# Refining an antibody Fv against a Burkholderiales monooxygenase

The starting design was an antibody Fv that sat against a largely helical patch of its target, an antibiotic biosynthesis monooxygenase from Burkholderiales. All structures and outcomes described here were predicted by a model, and none was measured experimentally.

Target sequence: MPNASASDPAAPVFRVDKFVVPAEALPEVIAQIKRVHTILEKVPGCLRRRVLSQTGGAGEFNVINYIEWASADAIAAAVQLVQQQFEHEGFDPAAFMKQLGVRADMGFYSEV

Starting design: VH: QVQLQESGAELVRPGASVKLSCKASGYTFTNYRINWVKQRPGQGLEWIGNIRTSNGNTNYNQKFKDKATLTVDKSSNTAYIQLSSPTSEDSAVYYCTRAEIGSDYWGQGTTLTVSA VL: DIQLTQSPALMSASPGEKVTMTCSASSSIILIYWYQQKPRSSPKPWIYLTDNLASGVPARFSGSGSGTSYSLTISSMEAEDAATYYCQQFSGKSWTFGGGTKLELK

A model of the two together, with the target as the first chain:
């Protein structure tokens, strides 16, 4: 969840999800992240969406989901939409990641 | 490619329980619910219920709670609908379906005829 | 329990005409889905997430709406568009379909 104590409704919030994705699962994981991005496009305040693939460095995370939000309120609206779509499908994100051997480090950030 | 293959047409007498199947392929069966939809000739779509394939948990339309029983066999990636005490009002096409963002998958439908 | 009411139940259009059909919800919902069905065929996904066209759907189709009022529009009717269209929503873990709009070629 975003840092509610920031209290600046105009301050951008950055969602950065870092994944360790086995090579054989890369196409399916990337495709799923991009499908979720089609939902986020409908949310006012979703400023930028990126899916990043590691091209170098010694870090363990090879896929990043990067989203810039105009405010914490925009994030709440996005969570509601994604949850409704997953309920429509009966999709279980935790089971999806477990089946594919994906590890995740998910967080929200602010510029300093 | 995702496919939902339903069992063949059935002709049954009133009262003779019947079980229809829906075999899934092309995706991880346990990650999605299977929904069942009824359509009588010349009529609209009615949602019967769904089943979470990972654990067998069900949700039913109240109208069908005493008529339909949904089950799964994870080892064969197959979902089932069993209809108890069929009457002529149960004569319909029965679809299995699975939703996904941007793509919904439907079986071809199984025609059930309940003859007097 | 959310009910979906589609209007009109039956309509006709000539080639080239603009077609609009509606789906009204008994209380506010966030998203609607549309399906096209031709005789003796299973329903096909047509519009998802209110306004996104499913794969293979011609660009003459569009979806719109919010709250309790949603619509499907065909900018210029073609013969192949004759079909029955169903709207669908979900709440909790349950699905609801509208009663359908049958669109005939005139």
């Amino acid at each position: 969840m975003p840092n509610a104590s920031a209290s600046d409704p105009a301050a951008p919030v950055f969602r950065v999800d870092k994944f360790v994705v086995p090579a054989e699962a890369l196409p399916e994981v990337i495709a799923q992240i991009k499908r979720v991005h089609t939902i986020l496009e409908k949310v006012p305040g979703c400023l930028r969406r990126r899916v990043l693939s590691q091209t170098g460095g010694a870090g363990e995370f090879n896929v990043i989901n990067y989203i810039e939000w105009a405010s914490a309120d925009a994030i709440a609206a996005a969570v509601q939409l994604v949850q409704q779509q997953f309920e429509h499908e009966g999709f279980d994100p935790a089971a999806f990641m477990k089946q594919l051997g994906v590890r995740a480090d998910m967080g929200f950030y602010s510029e300093v | 490619q995702v496919q939902l293959q339903e069992s063949g047409a059935e002709l049954v007498r009133p009262g003779a329980s019947v079980k229809l199947s829906c075999k899934a392929s092309g995706y991880t069966f346990t990650n999605y619910r299977i929904n069942w939809v009824k359509q009588r000739p010349g009529q609209g779509l009615e949602w019967i219920g769904n089943i979470r394939t990972s654990n067998g948990n069900t949700n039913y339309n109240q109208k069908f709670k005493d008529k339909a029983t949904l089950t799964v066999d994870k080892s064969s990636n197959t979902a089932y609908i069993q209809l108890s005490s069929p009457t002529s009002e149960d004569s319909a096409v029965y679809y299995c379906t699975r939703a996904e963002i941007g793509s919904d998958y439907w079986g071809q439908g199984t025609t059930l005829t309940v003859s007097a | 329990d959310i009910q979906l009411t589609q209007s009109p139940a039956l309509m006709s259009a000539s080639p080239g005409e603009k077609v609009t059909m509606t789906c009204s919800a008994s209380s506010s919902i966030i998203l609607i889905y549309w399906y096209q069905q031709k005789p003796r065929s299973s329903p096909k996904p047509w519009i998802y997430l209110t306004d996104n066209l499913a794969s293979g759907v011609p660009a003459r189709f569009s979806g719109s709406g919010s709250g309790t009022s949603y619509s499907l529009t065909i900018s210029s009717m073609e013969a192949e568009d004759a079909a029955t269209y169903y709207c669908q929503q979900f709440s909790g873990k349950s699905w609801t379909f509208g009663g359908g709009t049958k669109l005939e070629l005139k």

Binder residues are labelled HC (heavy chain) or LC (light chain), and numbering is sequential along each chain.

In CDR-H3, HC Ile101 lay against target Arg35, Ile39 and Gln85, while HC Glu100 formed a salt bridge with Arg35. In CDR-H1, HC Tyr32 met target Phe91 and HC Arg33 paired with target Glu87. LC Phe90 and LC Trp95, both in CDR-L3, converged on target His88. LC Ile30 rested on target Leu81, and LC Asp51 paired with target Lys42.

## Variant 1

Combining HC Ile101→His with LC Phe90→Tyr gave a variant that scored below the starting design. Both new side chains were more polar, and neither kept its predecessor's packing against target Gln85. The histidine still met target Arg35 and Ile39, and the tyrosine lay against target Glu87 and His88. The cost could not be assigned to either swap, and neither was kept.

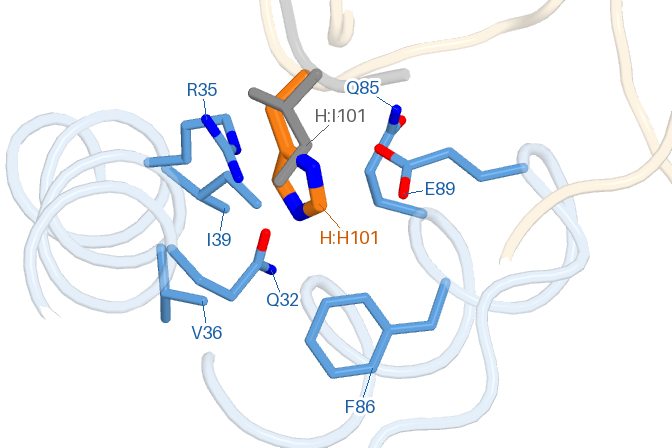
HC Ile101→His, with the old side chain in gray, the new one in orange and target residues, including Arg35, Ile39 and Gln85, in blue. These views use one predicted model apiece and draw its polar contacts as dashes; the text counts only contacts that most of the models share.

## Variant 2

LC Gly92→Val, in CDR-L3, left the prediction about level. The glycine had made no steady contact with the target, and the valine only grazed Glu87, suggesting a peripheral position. The starting design was retained.

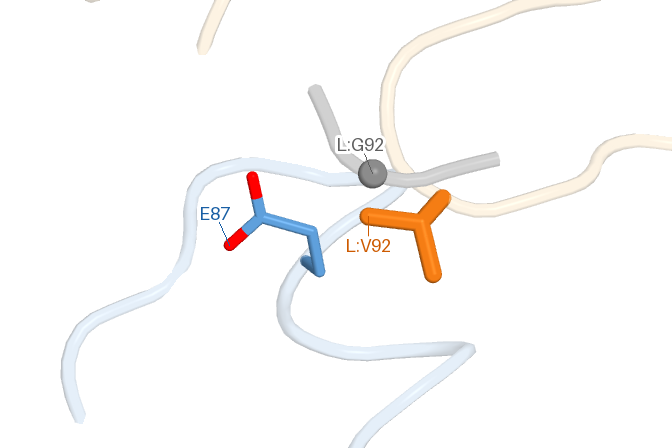
LC Gly92→Val beside target Glu87.

## Variant 3

HC Ala99→Val together with LC Ile30→Val came out ahead in the prediction and became the best design so far. In CDR-H3, the alanine had only brushed target His88 and Glu89, whereas the larger valine packed against His88. LC Val30 preserved the contact with target Leu81, and LC Leu49 gained one with target Ile39. Better filling beside His88 was a plausible cause, although neither swap was tested alone.

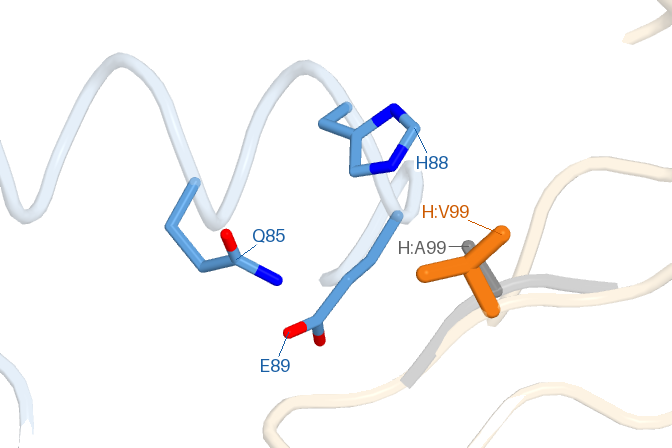
HC Ala99→Val with target Gln85, His88 and Glu89.

## Variant 4

HC Arg52→Leu, in CDR-H2, was predicted to be tolerated, with no real gain, and was not carried forward. The arginine had donated a hydrogen bond to the backbone of target Gly90. Leucine packed against that residue instead, apparently an even trade.

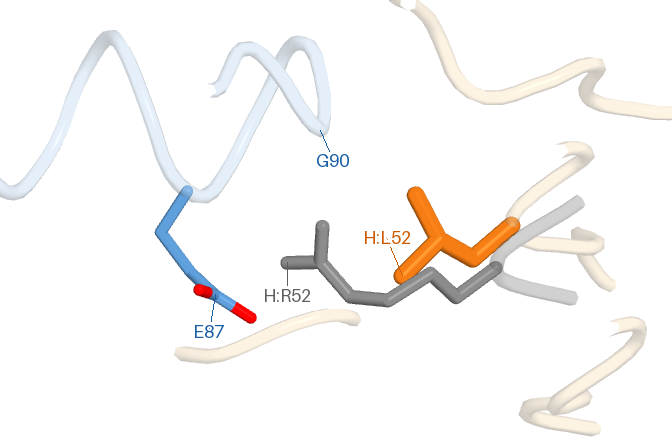
HC Arg52→Leu near target Glu87 and Gly90.

## Variant 5

With LC Phe90→Thr, predicted affinity was lower. The phenyl ring had spanned target Gln84, Gln85 and His88. Threonine made hydrogen bonds to Gln84, through the backbone, and to His88, but its packing shifted to Glu87 and His88. Elsewhere, HC Arg33 lost its salt bridge to target Glu87. The new polar contacts seemed a poor substitute for a broad ring.

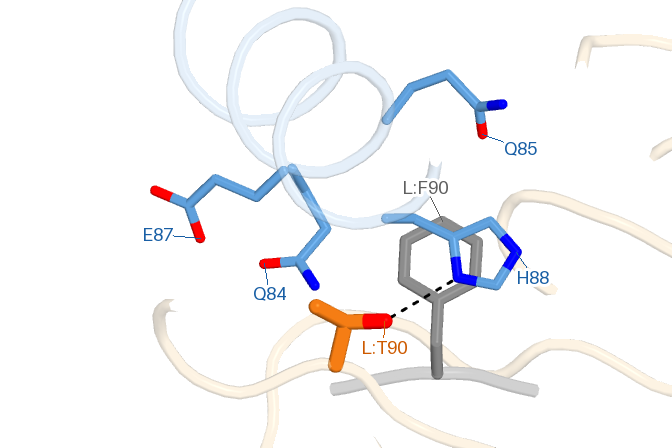
LC Phe90→Thr among target Gln84, Gln85, Glu87 and His88.

## Variant 6

The pair HC Arg52→His and LC Phe90→Asn scored far below the best design so far. The original residues had contacted target Gly90 and the helix around target His88, respectively. The variant could not be placed reliably on the target, so there were no new contacts to interpret.

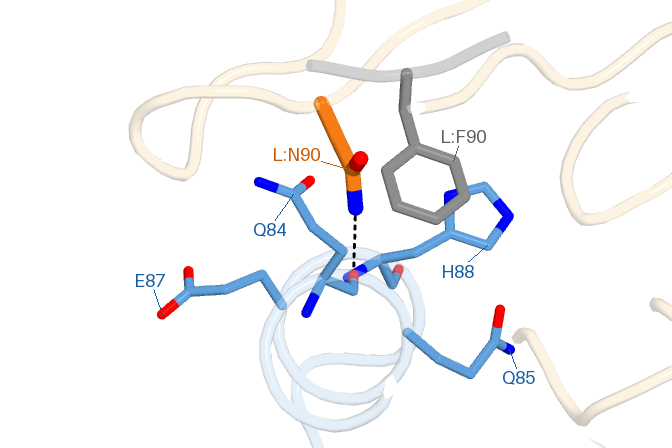
LC Phe90→Asn with target Gln84, Gln85, Glu87 and His88.

## Variant 7

The HC Ile101→Arg variant was predicted to bind more weakly. Isoleucine had fitted against target Arg35, Val36, Ile39 and Gln85. Arginine added a salt bridge to target Glu89 and hydrogen bonds to Gln32 and the Arg35 backbone, but lost Val36. Those bonds may not have repaid the cost of bringing a positive charge into a partly nonpolar site beside Arg35.

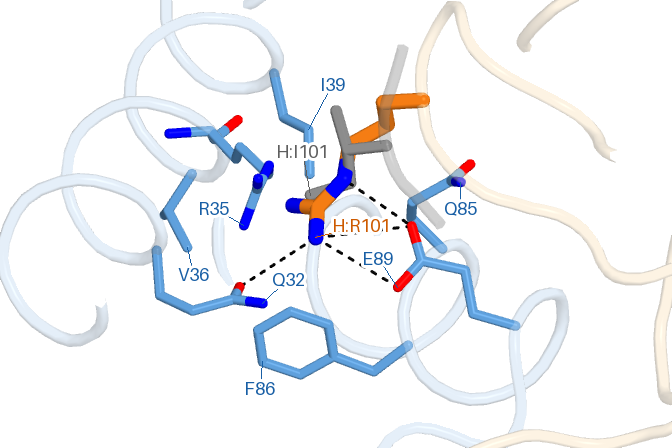
HC Ile101→Arg amid target Gln32, Arg35, Val36, Ile39 and Glu89.

## Variant 8

HC Ile101→Tyr came out behind in the prediction. Tyrosine kept most of the isoleucine's contacts and added packing against target Glu89, but it too lost target Val36. Since tyrosine is uncharged, the result suggested that shape also mattered, with a compact aliphatic group fitting better than a large ring.

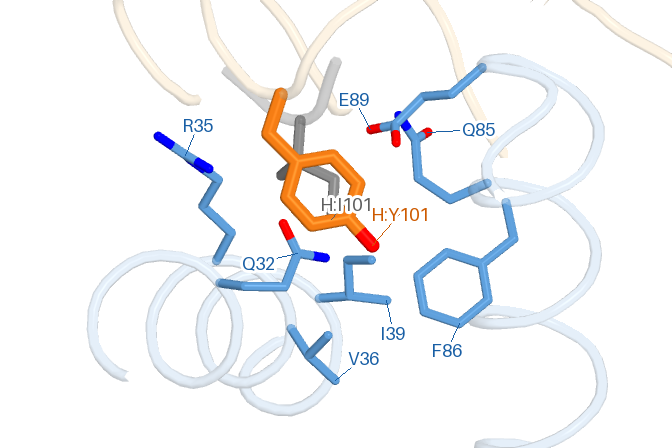
HC Ile101→Tyr with target Arg35, Val36, Ile39, Gln85 and Glu89.

## Variant 9

LC Phe90→Gln was predicted to be severely damaging. Glutamine hydrogen-bonded to target His88 and to the backbone at Glu87 and His88, but gave up the ring's packing against Gln84 and Gln85. Several contacts elsewhere also shifted. As with threonine, extra hydrogen bonds did not appear to compensate, perhaps because polar groups must shed water to form them.

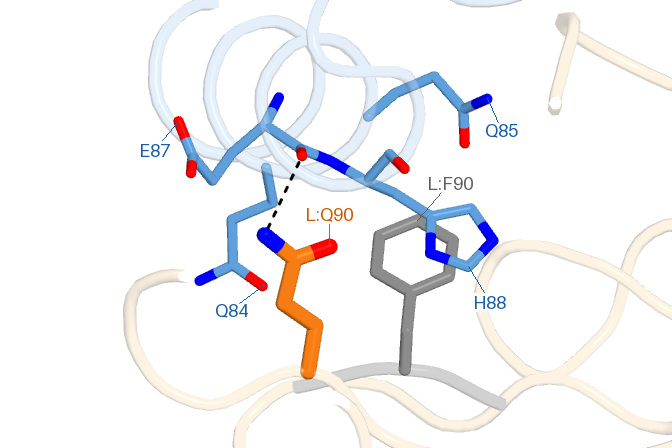
LC Phe90→Gln facing target Gln84, Gln85, Glu87 and His88.

## Variant 10

After LC Trp95→Thr, predicted affinity was higher, and the swap joined the two valines in the best design so far. Tryptophan had both packed against target His88 and hydrogen-bonded to it, while threonine scarcely reached it. The contacts did not explain the gain.

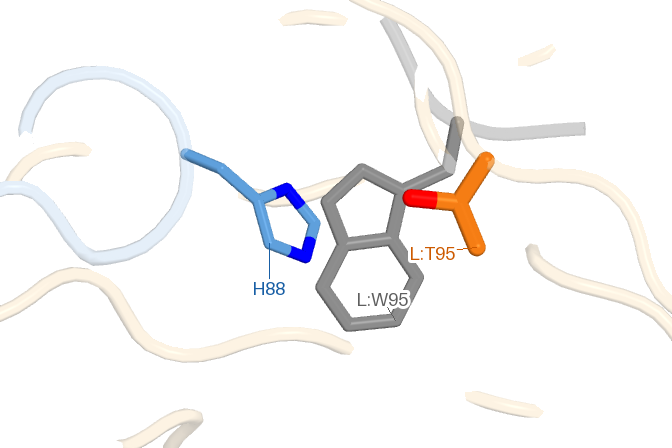
LC Trp95→Thr beside target His88.

## Variant 11

HC Arg33→Ala scored above the best design so far and was carried forward. It removed a salt bridge and a hydrogen bond to target Glu87, along with packing against Glu89 and Gly90. The hydrogen bond between its backbone and that of Glu89 survived, and LC Phe90 exchanged contact with target Gln85 for Glu87. The reason for the gain was unclear, though immobilizing a long, charged side chain can cost more than its contacts return.

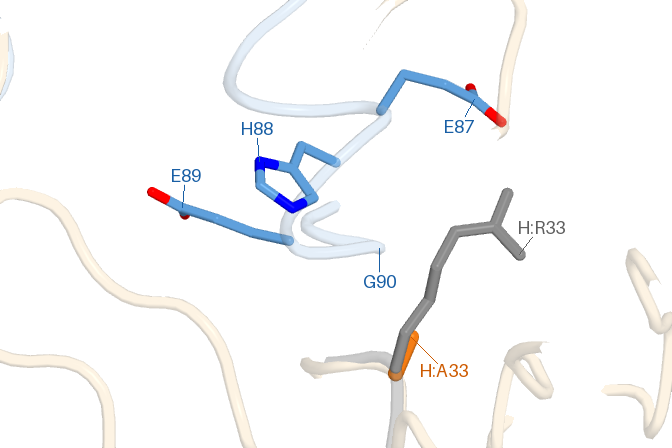
HC Arg33→Ala alongside target Glu87, His88, Glu89 and Gly90.

## Variant 12

HC Tyr32→Ile combined with HC Ile101→Asn came out far behind in the prediction. HC Ile32 lost the aromatic contact with target Phe91. HC Asn101 hydrogen-bonded to target Arg35 but no longer reached Ile39 or Gln85, and HC Glu100 lost its salt bridge to Arg35. Two packing sites were disturbed at once, so their contributions could not be separated.

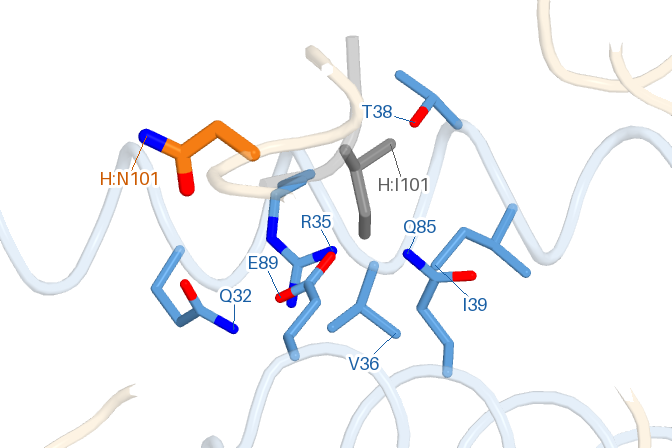
HC Ile101→Asn near target Arg35, Ile39 and Gln85.

## Variant 13

HC Val99→Leu lowered predicted affinity. Valine had touched both target His88 and Glu89, whereas leucine kept only His88. A larger side chain thus brought no extra packing, which suggested a space better matched to the short, β-branched valine.

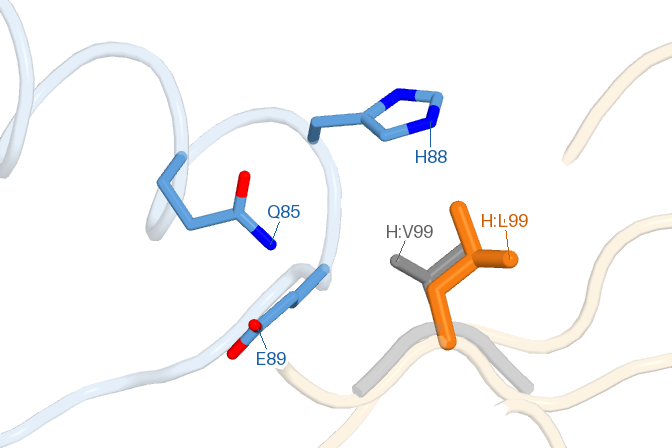
HC Val99→Leu with target Gln85, His88 and Glu89.

## Variant 14

A variant carrying both HC Val99→Leu and LC Phe90→His was predicted to bind much more weakly. Leucine again lost target Glu89. Histidine packed against target His88 and hydrogen-bonded to it, but dropped the phenylalanine's contacts with Gln84 and Glu87. Because the leucine alone had cost less, the additional loss pointed to the smaller, more polar ring at LC position 90.

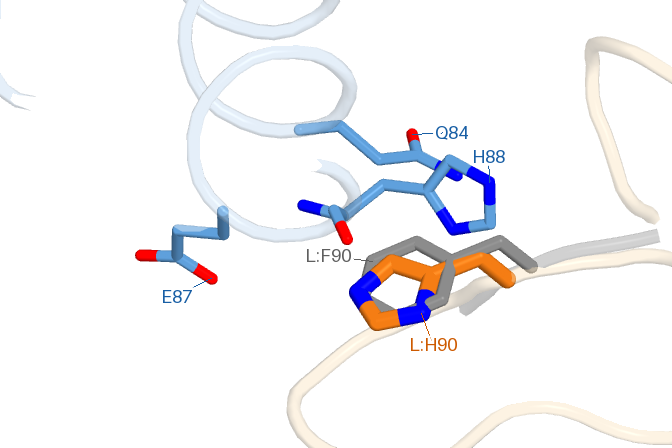
LC Phe90→His beside target Gln84, Glu87 and His88.

## Variant 15

LC Lys93→Arg, in CDR-L3, scored on a par with the best design so far and was not adopted. Lysine had rested against target Glu87, and arginine added a salt bridge to that contact. Competition from water may have left the ion pair with little net value.

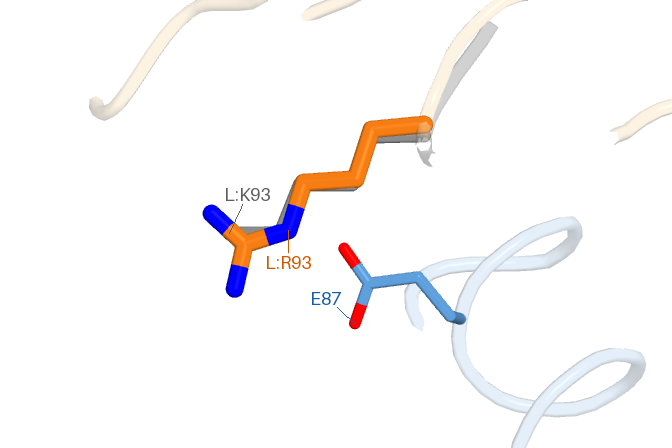
LC Lys93→Arg next to target Glu87.

## Variant 16

Together, HC Glu100→Phe and HC Ile101→Arg were predicted to be damaging. Phenylalanine still lay against target Arg35 but could not replace the glutamate's salt bridge. HC Arg101 lost target Ile39 and Gln85 and placed its positive charge near Arg35. The pair had probably turned a local attraction into a repulsion.

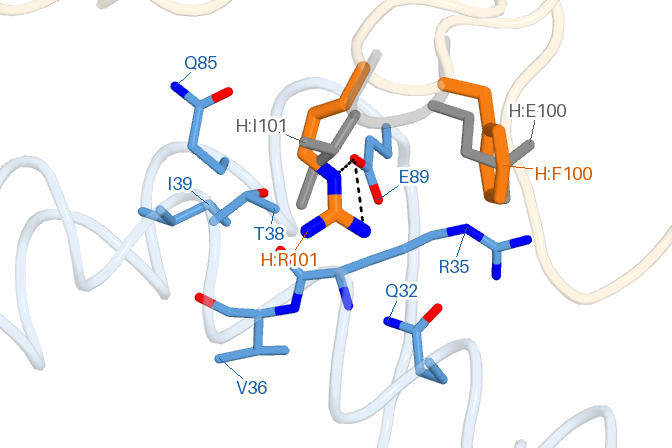
HC Glu100→Phe and HC Ile101→Arg with target Arg35, Ile39, Gln85 and Glu89.

## Variant 17

HC Ile101→Leu left predicted affinity essentially unchanged, so isoleucine stayed. Leucine held on to target Arg35 and Ile39, lost Gln85 and gained a backbone hydrogen bond to Glu89. This tolerance was consistent with a site suited to a medium-sized aliphatic side chain.

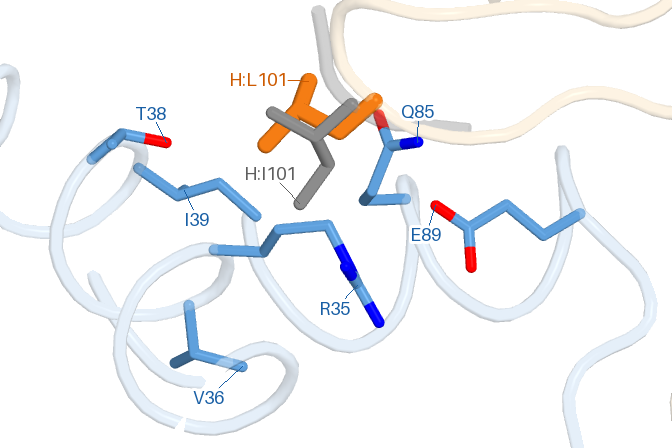
HC Ile101→Leu among target Arg35, Ile39, Gln85 and Glu89.

## Variant 18

LC Phe90→Ile scored below the best design so far. Isoleucine retained the contacts with target Gln84 and His88 but did not reach Glu87. Nonpolar character alone therefore seemed insufficient here, and the flat breadth of the phenyl ring probably mattered too.

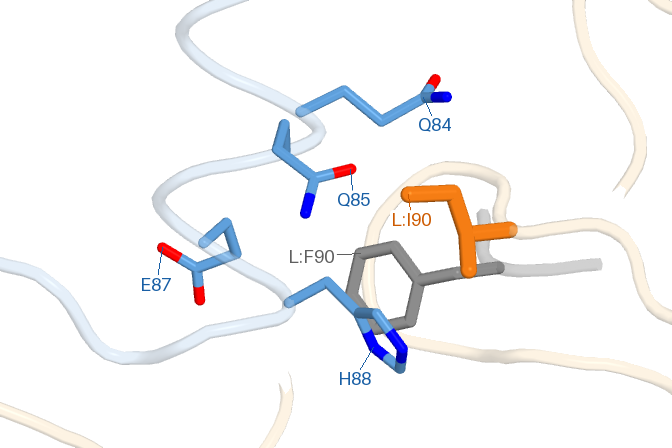
LC Phe90→Ile facing target Gln84, Gln85, Glu87 and His88.

## The final design and what the target wants

The best design overall was variant 11, which carried HC Arg33→Ala, HC Ala99→Val, LC Ile30→Val and LC Trp95→Thr. It came out far ahead of the starting design in the prediction, and its interface was modelled with confidence.

Final design: VH: QVQLQESGAELVRPGASVKLSCKASGYTFTNYAINWVKQRPGQGLEWIGNIRTSNGNTNYNQKFKDKATLTVDKSSNTAYIQLSSPTSEDSAVYYCTRVEIGSDYWGQGTTLTVSA VL: DIQLTQSPALMSASPGEKVTMTCSASSSIVLIYWYQQKPRSSPKPWIYLTDNLASGVPARFSGSGSGTSYSLTISSMEAEDAATYYCQQFSGKSTTFGGGTKLELK

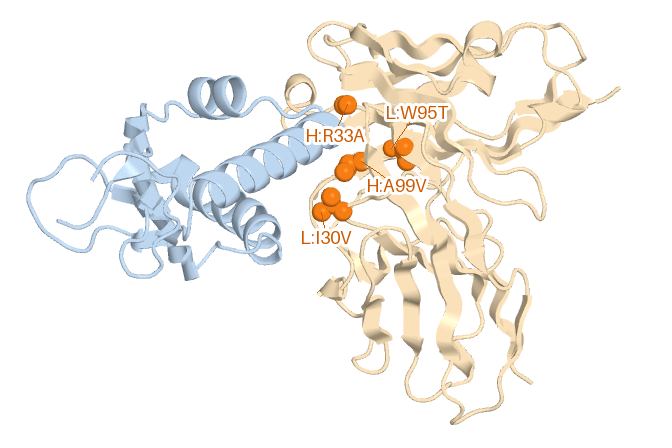
The whole final complex, with the target in pale blue, the binder in pale orange and the side chains that differ from the start as orange spheres.

The predictions favored a binder built around closely fitted nonpolar side chains. HC position 101 called for isoleucine or leucine against target Arg35 and Ile39. LC position 90 called for phenylalanine across target Gln84, Glu87 and His88, and every variant that replaced it fell behind. At HC position 99, valine suited the space beside target His88 and Glu89 better than leucine did.

Around this core, HC Tyr32 met target Phe91, and LC Val30 and LC Leu31 covered target Leu81. Salt bridges joined HC Glu100 to target Arg35, LC Asp51 to target Lys42 and HC Arg52 to target Glu87, although the individual worth of these surrounding contacts was not established. Small residues were preferred to the original large ones at HC position 33, where the backbone supplied the hydrogen bond, and at LC position 95.

The predictions argued against positive charge or a bulky ring at HC position 101, and against smaller or polar replacements at LC position 90. At both sites, they favored preserving the nonpolar fit over trading it for additional hydrogen bonds or salt bridges.